Mutating a minibinder against a DUF600 domain-containing protein

The starting design is an 81-residue minibinder that lays its first strand alongside a strand of its target, a DUF600 domain-containing protein from Pseudomonadota.

Target sequence: MSIEQQVRILNSLTQIMHDSAAGNYDEMCCEFEYEAYDGGWSVGSKYSFILGGVTVSELLDDPEDNASDFVHELHELMKSHTGGDWKKFVLSIDPNGKANTKFIY

Starting design: MRVEVKLKSEESAFNIVYKVAEKLGFKLEFLEEDENYRWFIVAYKPNDPGKRLFIEVYKDGDSWRVKIEGENYEEILKVVR

Backbone model:
Amino acid sequence: MSIEQQVRILNSLTQIMHDSAAGNYDEMCCEFEYEAYDGGWSVGSKYSFILGGVTVSELLDDPEDNASDFVHELHELMKSHTGGDWKKFVLSIDPNGKANTKFIY
Amino acid sequence: MRVEVKLKSEESAFNIVYKVAEKLGFKLEFLEEDENYRWFIVAYKPNDPGKRLFIEVYKDGDSWRVKIEGENYEEILKVVR
Repeated sequence: MSIEQQVRILNSLTQIMHDSAAGNYDEMCCEFEYEAYDGGWSVGSKYSFILGGVTVSELLDDPEDNASDFVHELHELMKSHTGGDWKKFVLSIDPNGKANTKFIY
Repeated sequence: MRVEVKLKSEESAFNIVYKVAEKLGFKLEFLEEDENYRWFIVAYKPNDPGKRLFIEVYKDGDSWRVKIEGENYEEILKVVR
């Protein structure tokens, strides 16, 4: 159950990243930084993609502001299952189209 | 680079904006407010006009949001904590 929810969240984030490059990339990467505190939470994001050997740094194309909610949801889901409290989450797509995740505590 | 903050009140949201301005030395210009409680704010430095932040403050359901785009990512994250 929780694995399926994690996959859904990761796919949603990947779709936002894909759309942010208009589907034109060889690889892409977004670093998310998460912090929770009394009365709220914050998400920082740094997004880039590579096309034709050129690295392009962009803002996520996220007009509904959904990415931060997905990151928050993922954080809460993982915290409830492992007790861990990661501060950074890196989501990338390599040249073979493989999604990779890295959590930094 | 983008920093998004979700908060419970309008007061808390604007306190973030004022704290960022004070701590990082920005002046604020309020450009517009729309009918859905959404404010657009430019943070700038008179002595360094290339340094700008684009800030939105808006209500999202029962919560409030601040969205900050521009430079100073690491410093902004420290301020909003």

Residues belong to the binder unless marked as the target's. Arg2, Glu4 and Lys6 pair through backbone hydrogen bonds with target Ser45, Val43 and Trp41. The fourth and fifth strands face target Leu59, Asp65, Ser68 and Asp69, while the second helix rests against the target's strands. All structures and outcomes here are computed, and none has been confirmed by experiment. Each mutant is compared with the parent sequence, the best design so far, and its mutations are carried forward only where stated.

Q: Arg2 touches target Leu59 and Leu60, Glu4 hydrogen-bonds to target Ser68, and Arg65 reaches target Ser68 and Asp69. Could you tell me whether glutamine in place of Arg2, asparagine in place of Glu4 and lysine in place of Arg65 tend to improve or spoil predicted binding?

A: They tend to spoil it. Gln2 loses both leucines and the hydrogen bonds to target Ser68 disappear, although Asn4 gains one to target Asp65. The losses may outweigh the gains, but no single mutation can be blamed.

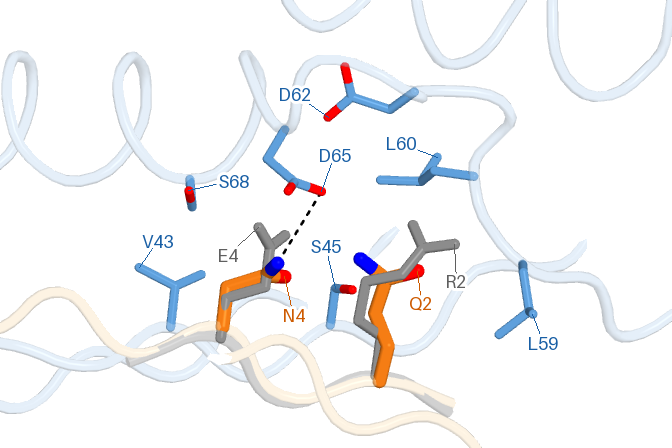
Asparagine in place of Glu4 and glutamine in place of Arg2 near target Leu59, Asp65 and Ser68, with old side chains gray, new ones orange and target residues blue. The close-ups each come from a single predicted structure, whose polar contacts are dashed; the text goes by what most predictions agree on, which may be fewer bonds.

Q: Asp60, on the fourth strand, lies near the like-charged target Asp69. What's the predicted binding outcome of lysine in place of Asp60?

A: A large improvement. Lys60 forms a salt bridge with target Asp69 and hydrogen-bonds to the backbone of target Asp65, which also gains a salt bridge from Arg38. Turning repulsion into attraction at this acidic patch probably explains the gain. This mutant becomes the parent sequence.

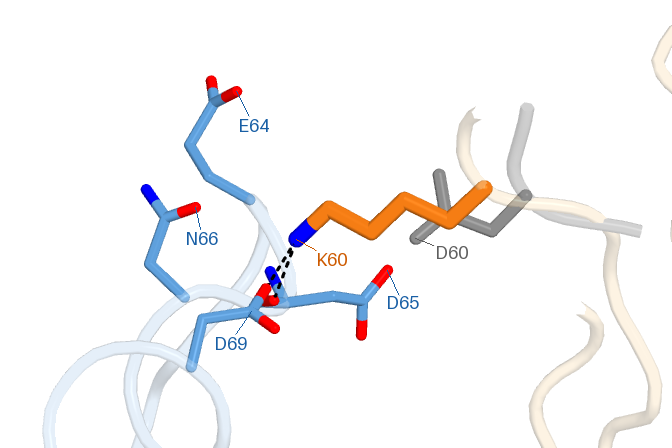
Lysine in place of Asp60, near target Asp65 and Asp69.

Q: Glu4 and Lys6 pair with the target strand, and the terminal Arg81 contacts target Glu33 and Glu35. Do glutamine in place of Glu4, proline in place of Lys6 and lysine in place of Arg81 give better predicted affinity than the parent sequence has?

A: No, far poorer. Lys81 bridges to target Glu35, but the backbone bonds to target Val43 and Trp41 vanish. Proline has no amide hydrogen to donate, making it the likeliest cause, though it is not tested alone.

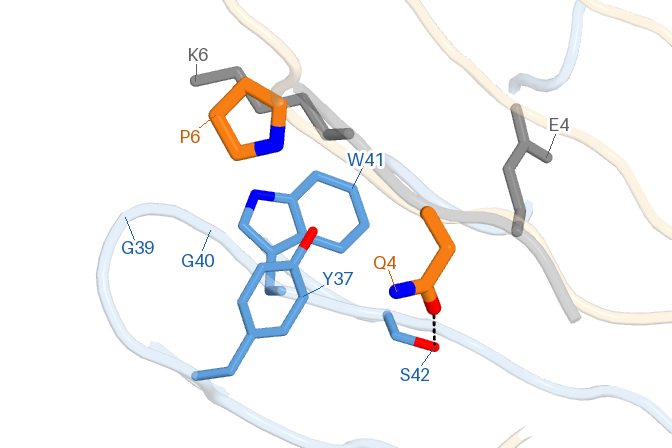
Glutamine in place of Glu4 and proline in place of Lys6 near target Trp41 and Ser42, with the old binder laid onto the new pose.

Q: Phe14, in the first helix, makes no lasting target contact. Is predicted binding better with tyrosine in place of Phe14, or not?

A: Not better; essentially unchanged. Tyr14 also stays clear of the target, so its hydroxyl presumably has nothing to add.

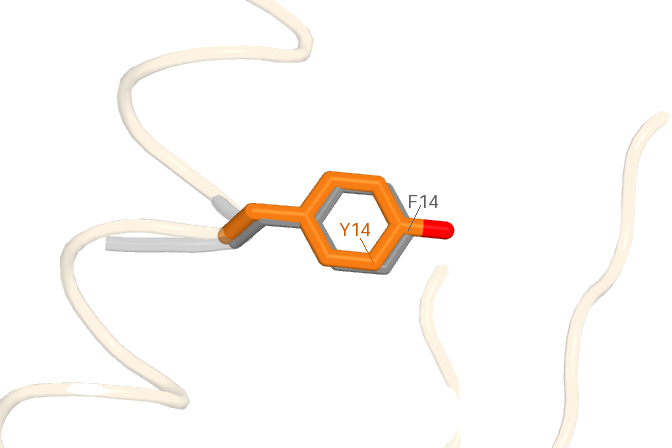
Tyrosine in place of Phe14, with no target residue close enough to draw.

Q: Val5 grazes the target, Arg65 contacts target Trp41 and Asp69, and Tyr73, in the second helix, meets target Gly44, Ser45 and Lys46. What happens to binding with isoleucine in place of Val5, tryptophan in place of Arg65 and methionine in place of Tyr73?

A: Predicted binding deteriorates sharply. Ile5 nestles against target Tyr37 and Ser42, but Trp65 cannot form the salt bridge to target Asp69, and Met73 loses steady contact. Either loss could be responsible.

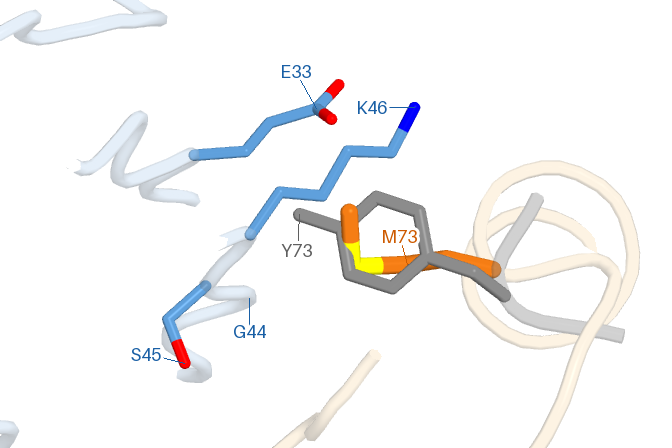
Methionine in place of Tyr73, near target Gly44, Ser45 and Lys46.

Q: Met1 brushes target Lys46, Lys60 bridges to target Asp69, and Arg81 to target Glu33. Are arginine in place of Met1, arginine in place of Lys60 and alanine in place of Arg81 expected to enhance or reduce affinity?

A: They are expected to do neither. Arg60 keeps the salt bridge, suggesting that either positive side chain serves. Arg1 meets the like-charged target Lys46 and Ala81 gives up its bridge, with no evident net cost.

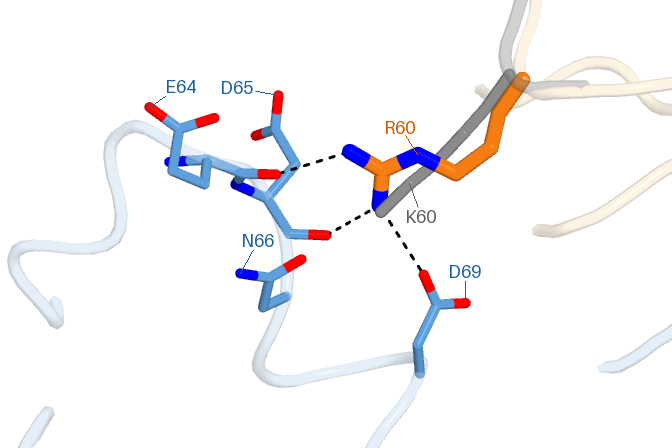
Arginine in place of Lys60, near target Glu64, Asp65 and Asp69.

Q: Arg2 hydrogen-bonds to the backbone of target Leu60, Glu4 to target Ser68, and Lys60 to the backbone of target Asp65. Would proline in place of Arg2, aspartate in place of Glu4 and arginine in place of Lys60 tend to improve or spoil predicted binding?

A: They tend to spoil it badly. Strand pairing survives, but the hydrogen bonds to target Leu60 and Ser68 do not. Since Arg60 is tolerated in the previous mutant, the first-strand mutations are the likelier cause.

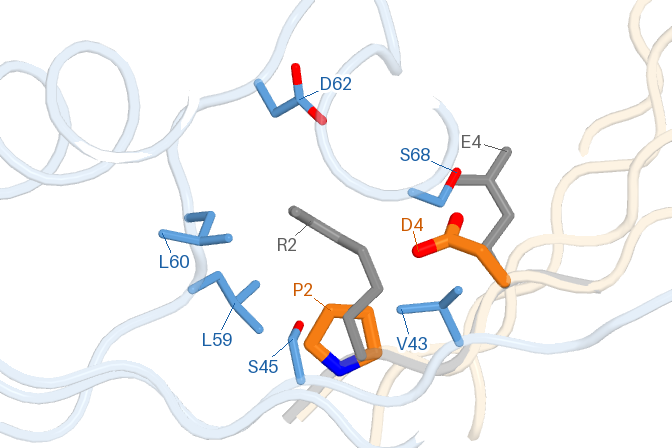
Proline in place of Arg2 and aspartate in place of Glu4, near target Leu59, Leu60 and Ser68.

Q: Arg65, on the fifth strand, leans on target Trp41 and bridges to target Asp69. What's the predicted binding outcome of asparagine in place of Arg65?

A: A reduction. Asn65 holds neither partner, probably because it is short and uncharged. A new bridge from Lys6 to target Asp69 apparently fails to compensate.

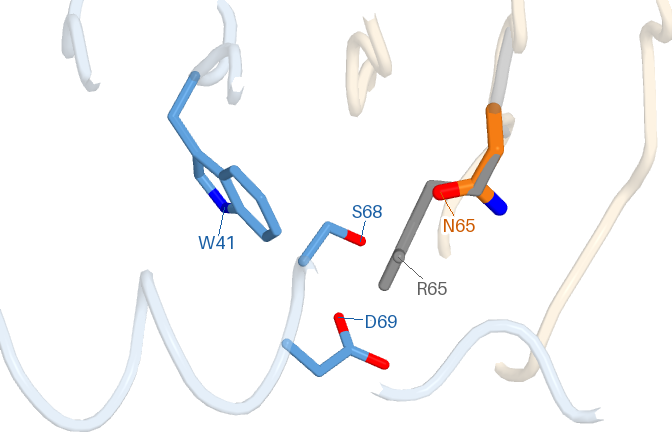
Asparagine in place of Arg65, near target Trp41, Ser68 and Asp69.

Q: Arg2 touches target Leu59 and Leu60, Glu4 target Ser68, and Lys8 target Gly39. Do glutamine in place of Arg2, asparagine in place of Glu4 and proline in place of Lys8 give better predicted affinity than the parent sequence has?

A: No, poorer. Gln2 lets go of the leucines, Asn4 lacks the hydrogen bond to target Ser68, and Pro8 only skims the target. The strands stay paired, which points to the side-chain losses.

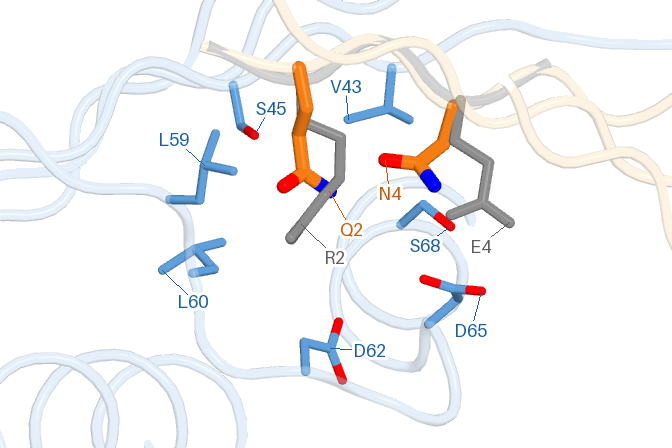
Asparagine in place of Glu4 and glutamine in place of Arg2, near target Leu59, Leu60 and Ser68.

Q: Lys8 sits in a loop against target Gly39. Is predicted binding better with only proline in place of Lys8, or not?

A: Not better; about the same. Contact with target Gly39 fades, but this loop lies beyond the paired stretch, which may be why it accepts proline. The previous decline therefore probably comes from positions 2 and 4.

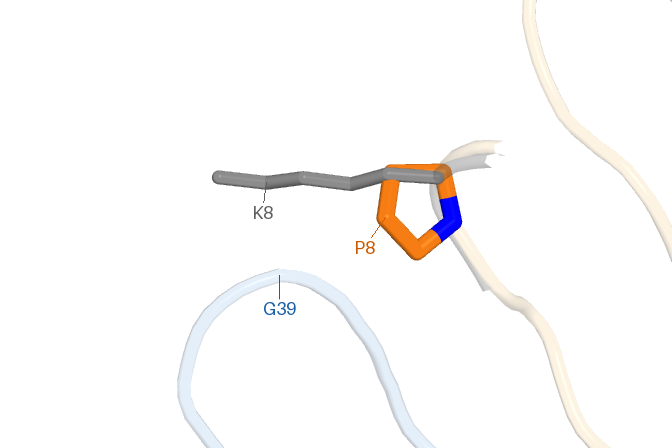
Proline in place of Lys8, beside target Gly39.

Q: Lys51 is a loop residue with no stable target contact. What happens to binding with glutamate in place of Lys51?

A: Predicted binding stays level. Glu51 finds no partner either, so the reversed charge is probably too distant to matter.

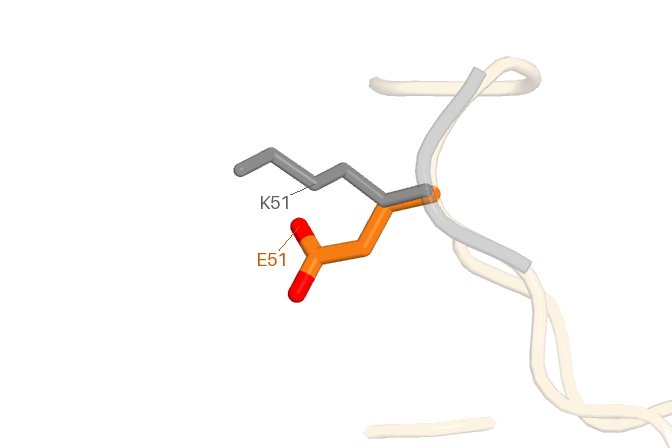
Glutamate in place of Lys51, with no target residue close enough to draw.

Q: Lys6 pairs with target Trp41, while Arg38 and Lys60 bridge to target Asp65 and Asp69 respectively. Are serine in place of Lys6, lysine in place of Arg38 and phenylalanine in place of Lys60 expected to enhance or reduce affinity?

A: They are expected to reduce it greatly. Ser6 preserves the pairing, but both salt bridges go. Phe60 presents an uncharged ring to target Asp69, probably a poor match for a carboxylate.

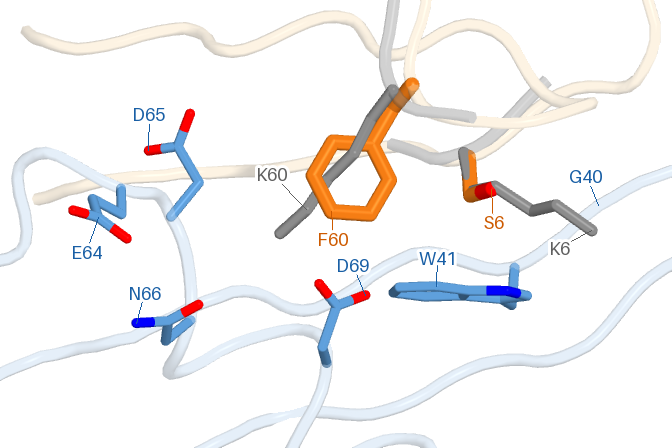
Serine in place of Lys6 and phenylalanine in place of Lys60, near target Trp41, Asp65 and Asp69.

Q: Lys8 rests on target Gly39. Could you say whether arginine in place of Lys8 tends to improve or spoil predicted binding?

A: It seems to do neither. Arg8 keeps that contact and adds a salt bridge to target Asp38, perhaps too exposed to water to be worth much.

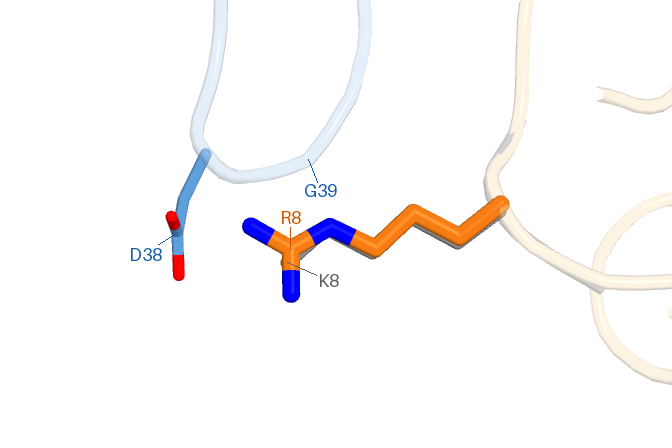
Arginine in place of Lys8, beside target Asp38 and Gly39.

Q: Glu4 and Glu74 lie near like charges, target Asp65 and Glu33 respectively, and Leu7 grazes target Tyr37 and Gly39. What's the predicted binding outcome of glutamine in place of Glu4, alanine in place of Leu7 and alanine in place of Glu74?

A: No meaningful shift. Both repulsions go, and Gln4 stays paired while trading a hydrogen bond with target Ser68 for one with target Asp65. These effects may be small or may cancel.

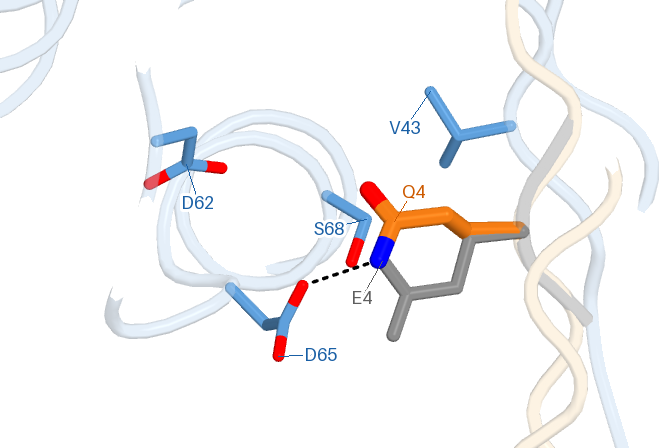
Glutamine in place of Glu4, near target Val43, Asp65 and Ser68.

Q: Trp39 and Leu53, on the third and fourth strands, stay off the target, while Glu69, on the fifth, touches target Leu59. Do lysine in place of Trp39, asparagine in place of Leu53 and aspartate in place of Glu69 give better predicted affinity than the parent sequence has?

A: Yes, better. The binder's Asp69 still touches target Leu59, and Lys39 and Asn53 remain out of steady contact, so the contacts do not explain the gain. All three mutations join Lys60 in the parent sequence.

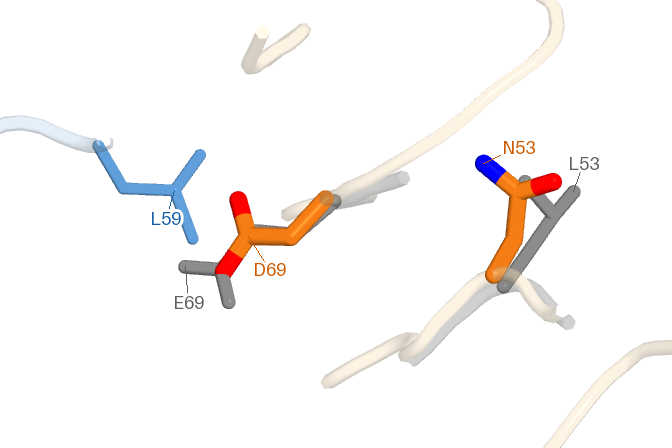
Aspartate in place of Glu69 and asparagine in place of Leu53, shown with target Leu59.

Q: Arg2 lies against target Leu59 and hydrogen-bonds to the backbone of target Leu60. Is predicted binding better with only glutamine in place of Arg2, or not?

A: It's worse. Gln2 retains just the backbone pairing with target Ser45, suggesting that arginine's reach and hydrogen-bonding tip are what hold this target loop.

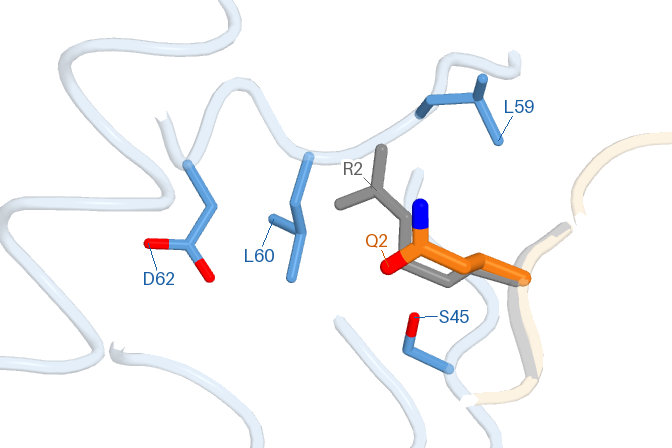
Glutamine in place of Arg2, near target Ser45, Leu59 and Leu60.

Q: Glu4 hydrogen-bonds to target Ser68, Arg65 contacts target Trp41 and Asp69, and Tyr73 now hydrogen-bonds to target Glu33. What happens to binding with aspartate in place of Glu4, leucine in place of Arg65 and phenylalanine in place of Tyr73?

A: Predicted binding deteriorates sharply. Asp4 keeps its hydrogen bonds, but Leu65 leaves both partners for target Asp65, which loses its bridge from Arg38. Phe73, lacking a hydroxyl, releases target Glu33. These polar losses probably add up.

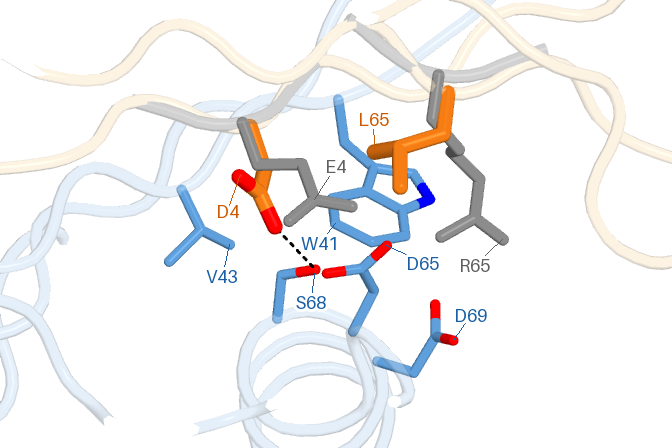
Aspartate in place of Glu4 and leucine in place of Arg65, near target Trp41, Asp65, Ser68 and Asp69.

The best design overall carries Lys39, Asn53, Lys60 and Asp69. It is predicted to bind far better than the start, with a confidently modelled interface.

Final design: MRVEVKLKSEESAFNIVYKVAEKLGFKLEFLEEDENYRKFIVAYKPNDPGKRNFIEVYKKGDSWRVKIDGENYEEILKVVR

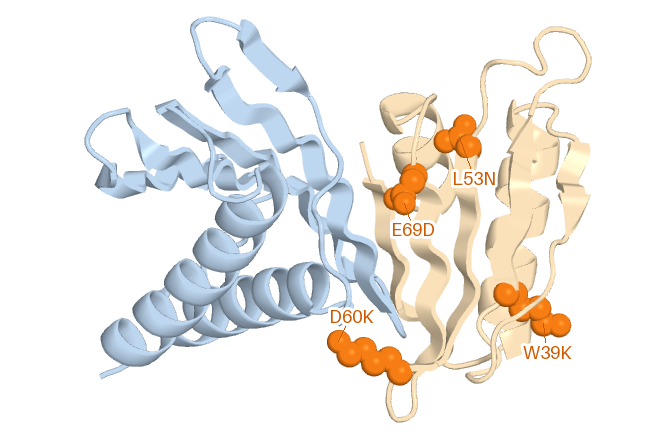
The final complex, with the target pale blue, the binder pale orange and side chains that differ from the start as orange spheres.

The predictions favor a binder that pairs positions 2, 4 and 6 with the target strand and surrounds target Asp65 and Asp69 with positive charge. Lysine at 60 brings the clearest gain, and arginine appears acceptable there, with Arg38, Arg65 and Lys67 supplying further salt bridges. Long arginine side chains are favored at 2 and 65, where shorter neutral amides fare worse. Tyr73 seems worth keeping, and so does the binder's trio of Lys39, Asn53 and Asp69, though both conclusions rest on combined mutations.

The predictions argue against an acidic residue at 60 and, less directly, against proline in the paired strand or hydrophobic side chains at 60 and 65. Positions 8, 14 and 51 tolerate the mutations tried but gain nothing from them.